Engineer: The target is a bifunctional (p)ppGpp synthetase/hydrolase from Nitrosopumilales, or perhaps one domain of it. The binder is a 66-residue minibinder. Here are the two starting sequences.
Target: MEDTTDIILGAKKFAQEKHKNQKRKDGVTPYSDHLEGVVNRLKNLGVTDKDVLCAAWLHDIIEDTDVTFDQINERFGREVAVIVLSLSKDQNILKKDREIQYINQLKDASFQTKIIKLCDISANLKDLANAPISKTQKNKQIKKILHYLRIIKNDIIENKSEYPKIQEIIDGINTICVKFSQKPILI
Starting binder: GISLRNLARIARIEARRHPGEYQRPEQLKRYLREFTPDPALVDRAFEAARPVWEQAQRDYAERLRQ

This is the structural model for those sequences.
Amino acid sequence: MEDTTDIILGAKKFAQEKHKNQKRKDGVTPYSDHLEGVVNRLKNLGVTDKDVLCAAWLHDIIEDTDVTFDQINERFGREVAVIVLSLSKDQNILKKDREIQYINQLKDASFQTKIIKLCDISANLKDLANAPISKTQKNKQIKKILHYLRIIKNDIIENKSEYPKIQEIIDGINTICVKFSQKPILI
Amino acid sequence: GISLRNLARIARIEARRHPGEYQRPEQLKRYLREFTPDPALVDRAFEAARPVWEQAQRDYAERLRQ
Repeated sequence: MEDTTDIILGAKKFAQEKHKNQKRKDGVTPYSDHLEGVVNRLKNLGVTDKDVLCAAWLHDIIEDTDVTFDQINERFGREVAVIVLSLSKDQNILKKDREIQYINQLKDASFQTKIIKLCDISANLKDLANAPISKTQKNKQIKKILHYLRIIKNDIIENKSEYPKIQEIIDGINTICVKFSQKPILI
Repeated sequence: GISLRNLARIARIEARRHPGEYQRPEQLKRYLREFTPDPALVDRAFEAARPVWEQAQRDYAERLRQ
């Protein structure tokens, strides 16, 4: 019997340790709950690829902690490391250029990266809808998140037949779009 | 396949972190070949990262003199 559970559990535990003092924007919920929410969305879509599930647990670890690309590559392999890097803003360039570089990085990224980003977008939008911040701040952040969705949209559409529950994720996002007067995402 | 942008970013990361391991271009290119079978992509990624690699080599040489 093949068992990939140990390597995915290893990624989960590594992320929980490195994010252990980090909270969501509510200031109380452990950050690992966000990571688990992203992983659970991927599983619900039917994703079983161990590299994708590992990368989902680790997807903010370079950006938010002192963990390096080398550490991920050595422990989880080059596919996981590349996916995580593709989801991480480049801290070694000027702050004003980071967003533009991140957008281009997402455009160039693999489908494995983009399916994680879709689930991250979904999780973030759900959390944001309930966040204790102003409507103006919510709308501003929602617009930014939806821009990322438009960047990855074509690759998501191209893979919808393999992952038909993508439509359920998009339907949920569009419910939030309507609630905050944003244009729905056509897919 | 890995994009040019991501491979060049990997090259810049490695050049900055491990300048002693990558003192010649071929040493860094050999590492980049682990991420793609395409030798032209490796060459292009190194060239995109070359300014960072050169600065890292200068900084490394200066540290050794101190």
How does the starting design sit?

Analyst: First, a caution: the structures are models and every verdict on binding is a computed score, with no experiment behind either. In the model, the binder's first helix does most of the work. Ile10 and Ile13 pack on target Leu85, and Ile10 also reaches target Phe69. Arg9 forms a salt bridge with target Asp90 and hydrogen bonds to Gln105 and to the backbone of Leu85, Ser88 and Lys89. Arg5 pairs with target Asp108, and Asn6 hydrogen bonds to Ser86. Glu14 lies close to target Asp70, and both are negative. From the second helix, Phe35 packs on target Phe69, Arg78 and Val82, while Tyr31 hydrogen bonds to Asn73.

Engineer: The first mutation is proline in place of Ser3, in the loop before helix 1. What happens?

Analyst: It is predicted to be strongly damaging, so Ser3 stays. Yet the local contact looks fuller: Ser3 only grazes target Asp108, whereas Pro3 packs against it. The contacts don't explain the loss. Proline is a rigid residue, and a cost to the binder's own loop is possible, but the model doesn't show one.

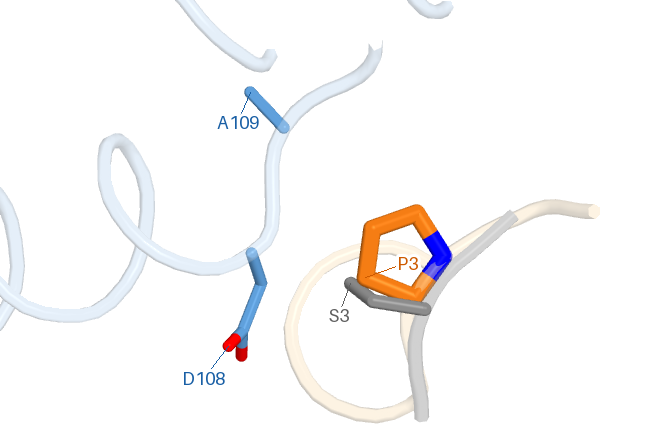
Proline (orange) in place of Ser3 (gray), with target residues Asp108 and Ala109 in blue. Only one of the repeated predictions is pictured each time, with dashes for its possible hydrogen bonds; the discussion ignores those that don't recur across predictions.

Engineer: Next, leucine in place of Ile10, in the middle of helix 1. Both are greasy and equal in size. How does it fare?

Analyst: Predicted binding is far weaker, and the parent sequence is unchanged. Ile10 packs on target Phe69 and Leu85. With Leu10 the prediction no longer settles on a reliable placement for the binder, so no new contacts can be read. The two side chains differ only in where they branch, which suggests that shape matters here as well as greasiness.

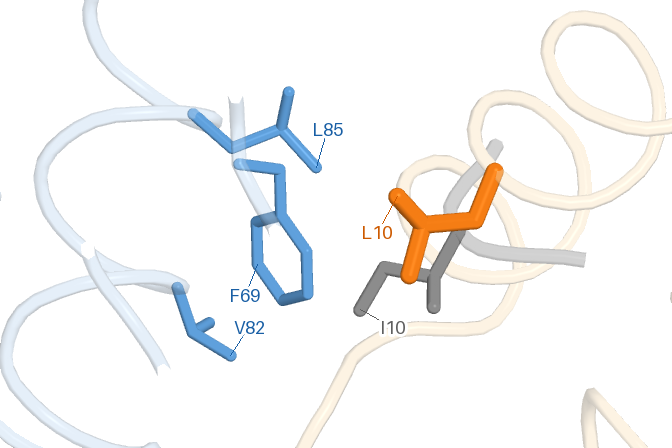
Leucine in place of Ile10, near target Phe69, Val82 and Leu85.

Engineer: Now methionine in place of Glu14, further along helix 1.

Analyst: This mutation is predicted to be advantageous, and Met14 is carried forward into the parent sequence. Glu14 put a negative charge close to target Asp70; Met14 packs on that residue instead. Relief from like-charge repulsion is the likely reason. Ile13 also gains packing on target Phe69, and Phe35 on target Asn73.

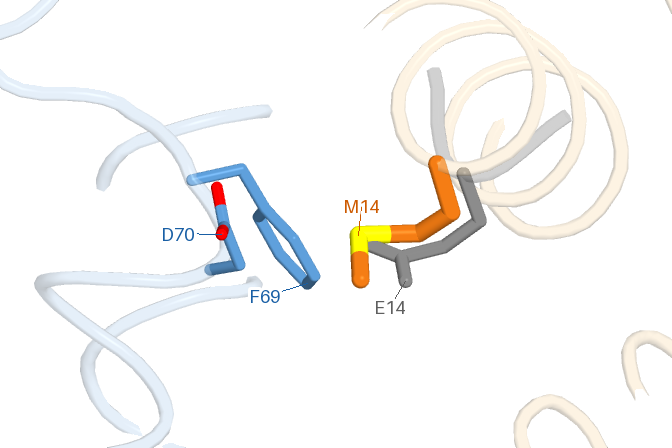
Methionine in place of Glu14, with target Phe69 and Asp70.

Engineer: Two mutations come together on that parent: methionine in place of Ile13 in helix 1, and tyrosine in place of Phe35 in helix 2.

Analyst: Computed binding goes down sharply, and neither is kept. The contacts hardly show why. Met13 still packs on target Phe69 and Leu85, as Ile13 does. Tyr35 still packs on Phe69, Arg78 and Val82, and swaps its packing on Asn73 for a hydrogen bond. The design doesn't reveal which mutation is responsible.

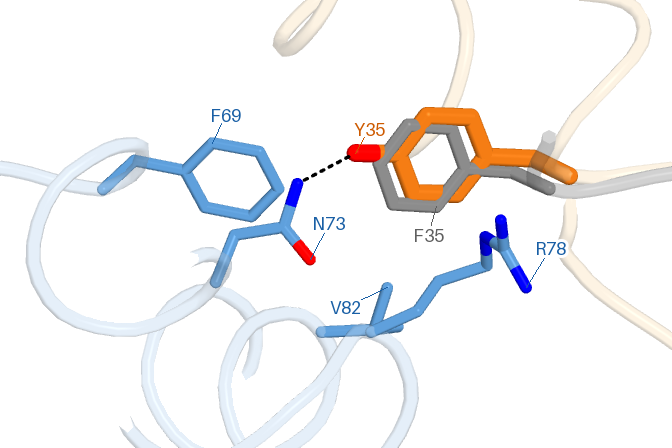
Tyrosine in place of Phe35, with target Phe69, Asn73, Arg78 and Val82.

Engineer: What about lysine in place of Ile10 together with lysine in place of Arg16, both in helix 1?

Analyst: The pair is predicted to destabilize the complex severely, so both original residues remain. Ile10 packs on target Phe69 and Leu85, and Arg16 on target Asn92; the new design has no dependable placement from which to read replacements. A charged lysine among greasy neighbours is a plausible cause at position 10, but Arg16 changes too, so the blame can't be assigned.

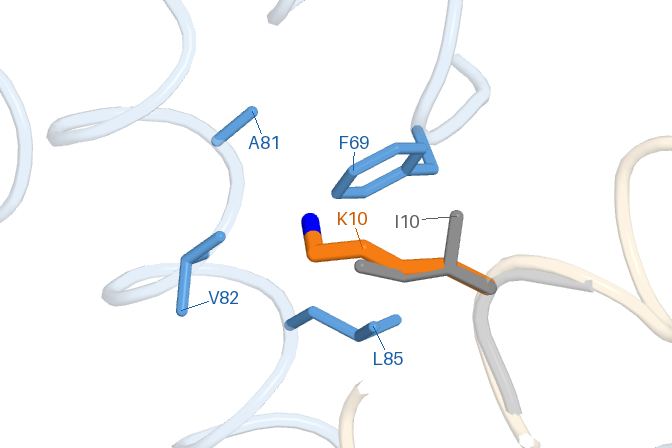
Lysine in place of Ile10, laid onto the earlier design's pose, with target Phe69, Ala81, Val82 and Leu85.

Engineer: Next is isoleucine in place of Arg9, also in helix 1.

Analyst: A large loss is predicted, and Arg9 stays. Its salt bridge with target Asp90 disappears, along with its hydrogen bonds to Gln105 and to the backbone of Leu85, Ser88 and Lys89. The binder shifts on the target, leaving Ile9 against Val82, Ala109 and Ser110, and Arg16 loses target Asn92. Isoleucine has neither the charge nor the polarity to replace what arginine does here, which probably accounts for the result.

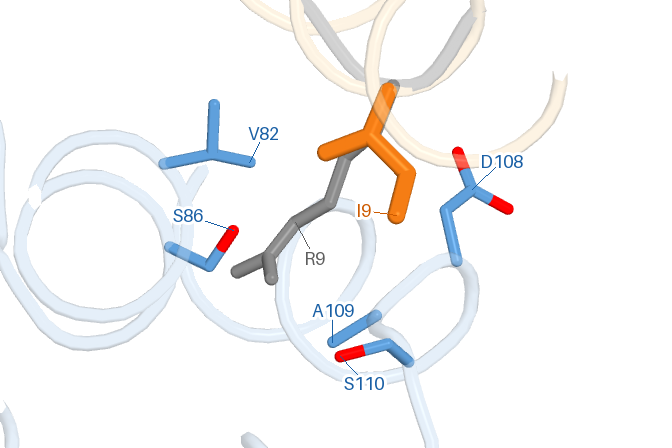
Isoleucine in place of Arg9, with the old binder laid onto the new pose and target Val82, Ser86, Asp108, Ala109 and Ser110.

Engineer: Then glutamine in place of Glu21, in the loop between the helices, with phenylalanine in place of Tyr31 in helix 2.

Analyst: The pair is predicted to be tolerated: the score is about the same, and the parent sequence is kept. Residue 21 has no steady contact with the target in either form. Tyr31 hydrogen bonds to target Asn73, while Phe31 only brushes Asn73 and Phe69. Phe35 loses its packing on Asn73, but Arg5 gains some on Gln101. Presumably that hydrogen bond contributes little overall, unless the other changes offset its loss.

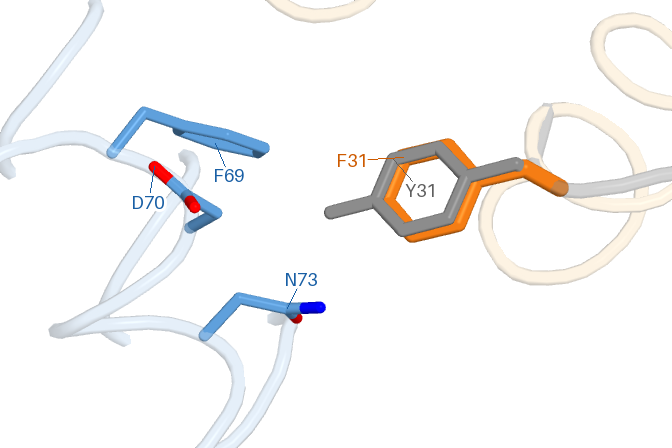
Phenylalanine in place of Tyr31, with target Phe69, Asp70 and Asn73.

Engineer: The same Tyr31 mutation returns, this time with phenylalanine in place of Arg12 in helix 1.

Analyst: Weaker binding is predicted, and neither mutation is adopted. Arg12 has only a marginal contact with target Asp90, and Phe12 has no steady one. Phe31 again loses the hydrogen bond to Asn73. Elsewhere, Arg9 loses its hydrogen bond to the backbone of Lys89, Arg16 its packing on Asn92, and Phe35 its packing on Asn73. Since the Tyr31 mutation was tolerated in the previous pair, suspicion falls on losing the positive charge at position 12, though the pair doesn't prove it.

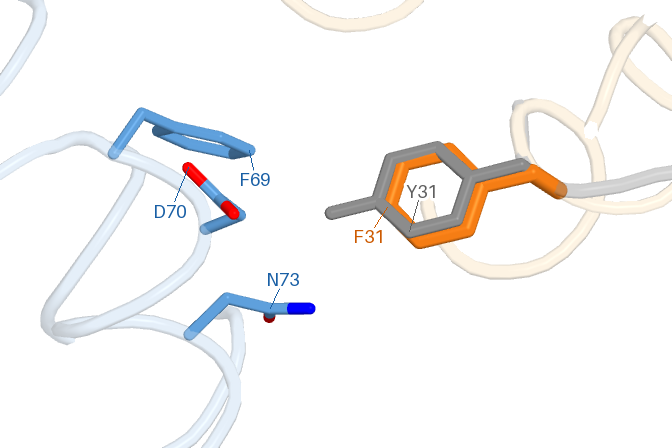
Phenylalanine in place of Tyr31, in the design that also changes Arg12, with target Phe69, Asp70 and Asn73.

Engineer: How about alanine in place of Arg5, near the start of helix 1?

Analyst: It is predicted to be damaging, so Arg5 stays. Arg5 forms a salt bridge with target Asp108, hydrogen bonds to Gln101 and packs on Asn104 and Gln105. Ala5 has no steady contact with the target, and Phe35 also loses Asn73. Alanine is small and uncharged, so the loss of that whole set is the likely reason.

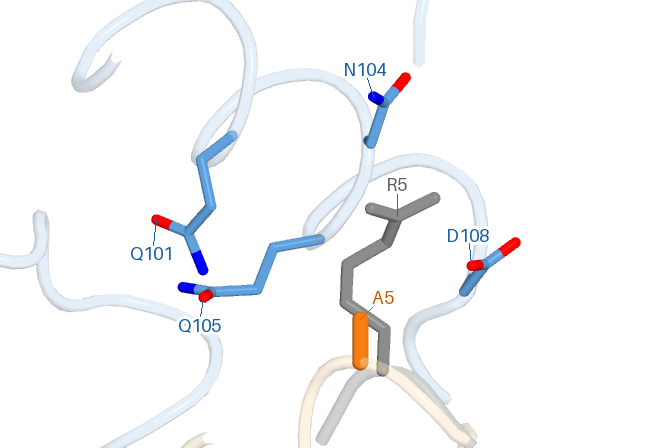
Alanine in place of Arg5, with target Gln101, Asn104, Gln105 and Asp108.

Engineer: Back to position 9, with glutamine in place of Arg9. It is still polar, but neutral.

Analyst: Computed binding goes down, and arginine is retained. Gln9 keeps its packing on target Leu85 and hydrogen bonds to Asp90. The salt bridge is gone, as are the hydrogen bonds to Gln105 and to the target's backbone. Polarity alone seems not to make up for the missing positive charge.

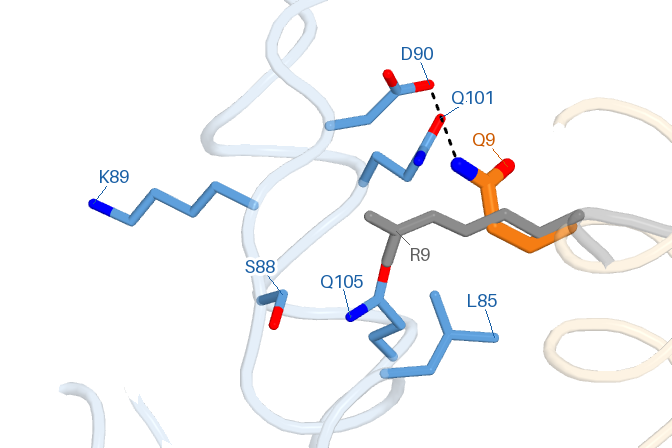
Glutamine in place of Arg9, with target Leu85, Ser88, Lys89, Asp90, Gln101 and Gln105.

Engineer: Proline in place of Ser3 comes back, now paired with isoleucine in place of Asn6 in helix 1.

Analyst: Together they are predicted to stabilize the complex, and both join Met14 in the parent sequence. Position 3 packs on target Asp108 before and after. At position 6, a hydrogen bond to target Ser86 gives way to packing on Ser86 and Gln105. Greasy Ile6 may gain by being buried there. Pro3 scored badly alone, but that was before Met14 was present, so the credit can't be divided.

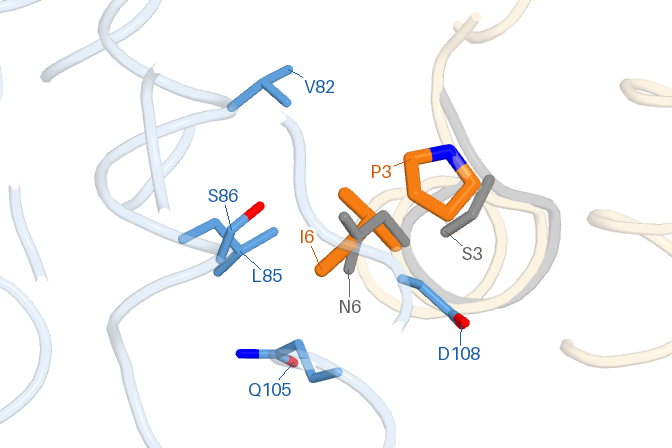
Isoleucine in place of Asn6 and proline in place of Ser3, with target Val82, Leu85, Ser86, Gln105 and Asp108.

Engineer: On this new parent, leucine replaces Arg9 and histidine replaces Tyr31.

Analyst: The pair is predicted to be highly damaging, and both are dropped. Leu9 keeps only the packing on target Leu85, losing the salt bridge and every hydrogen bond. His31 barely meets Asn73, where Tyr31 hydrogen bonds. Ile13 loses Phe69, and Arg16 loses Asn92. The missing charge at position 9 is the likelier culprit, although the two mutations aren't separated.

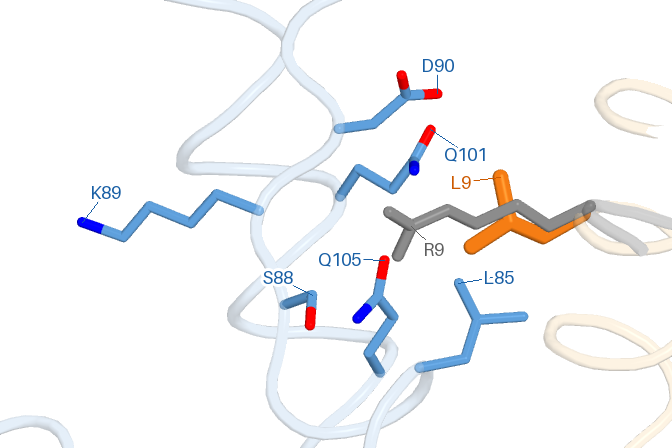
Leucine in place of Arg9, with target Leu85, Ser88, Lys89, Asp90, Gln101 and Gln105.

Engineer: Next, aspartate in place of Ile10, with lysine in place of Arg16.

Analyst: Predicted binding is much weaker, and the parent sequence stands. The model again finds no trustworthy placement, so the new side chains can't be assigned contacts. A negative charge suits the greasy surroundings of target Phe69 and Leu85 poorly, but the Arg16 mutation may contribute.

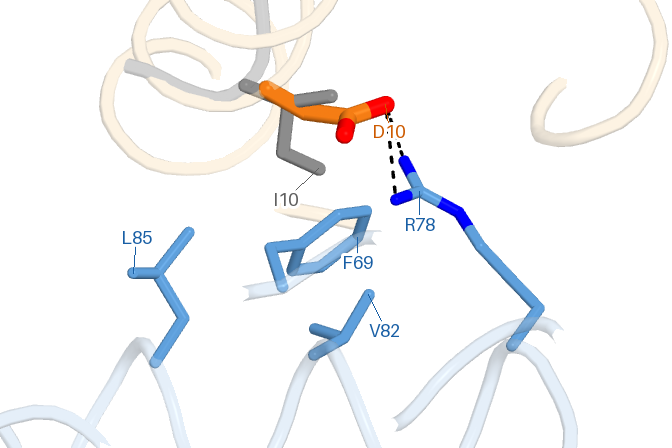
Aspartate in place of Ile10, with target Phe69, Arg78, Val82 and Leu85.

Engineer: And asparagine in place of Arg9, with glutamine in place of Tyr31?

Analyst: That design is predicted to lose a great deal of binding, so neither is kept. Asn9 only skims target Leu85, Asp90 and Gln105, and Gln31 has no steady contact. Asparagine is shorter than arginine and uncharged, which fits the lost contacts at position 9; the share due to position 31 is unknown.

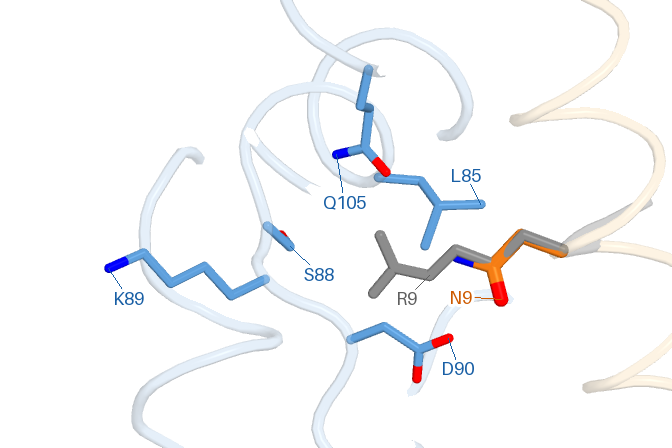
Asparagine in place of Arg9, with target Leu85, Ser88, Lys89, Asp90 and Gln105.

Engineer: Now arginine in place of Ile10, on its own.

Analyst: The mutation is predicted to destabilize the complex badly, and Ile10 remains. Once more there is no reliable placement to interpret. With no partner mutation involved, the result does belong to position 10, where a large charged side chain probably can't replace isoleucine's packing on Phe69 and Leu85.

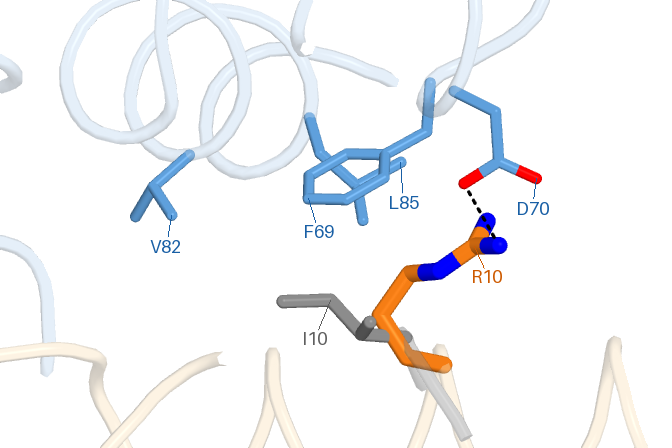
Arginine in place of Ile10, with target Phe69, Asp70, Val82 and Leu85.

Engineer: Which design stands best overall?

Analyst: The one carrying Pro3, Ile6 and Met14. Its predicted binding is far stronger than the starting design's. Its model also shows Arg12 in a salt bridge with target Asp90, and Arg17 in one with Asp70.
Final binder: GIPLRILARIARIMARRHPGEYQRPEQLKRYLREFTPDPALVDRAFEAARPVWEQAQRDYAERLRQ

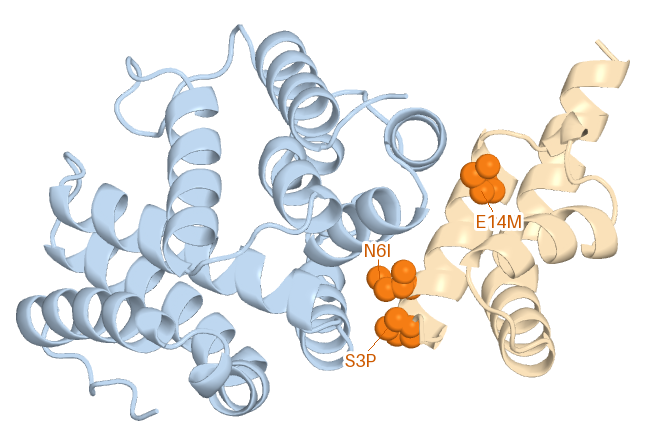
The whole final complex, target in pale blue and binder in pale orange, with the changed side chains at positions 3, 6 and 14 as orange spheres.

Engineer: So what does this target want from a binder?

Analyst: The predictions favor a greasy centre flanked by positive charge. Position 10 should stay isoleucine, facing target Phe69 and Leu85: leucine, lysine, aspartate and arginine all score far worse, two of them alone. Ile13 and Phe35 pack beside it, and changing both together is costly, though which matters more is unknown. Position 9 needs arginine for target Asp90 and the nearby backbone; neither greasy nor neutral polar substitutes hold up. Position 5 also favors arginine, opposite Asp108. Near Asp70, avoid a negative charge; methionine at position 14 is preferred over glutamate. Isoleucine at position 6 is favored together with proline at position 3, but that proline is risky by itself. Tyr31 appears more forgiving, at least towards phenylalanine. All of this is guidance from models, and whether any of these designs binds is still unknown.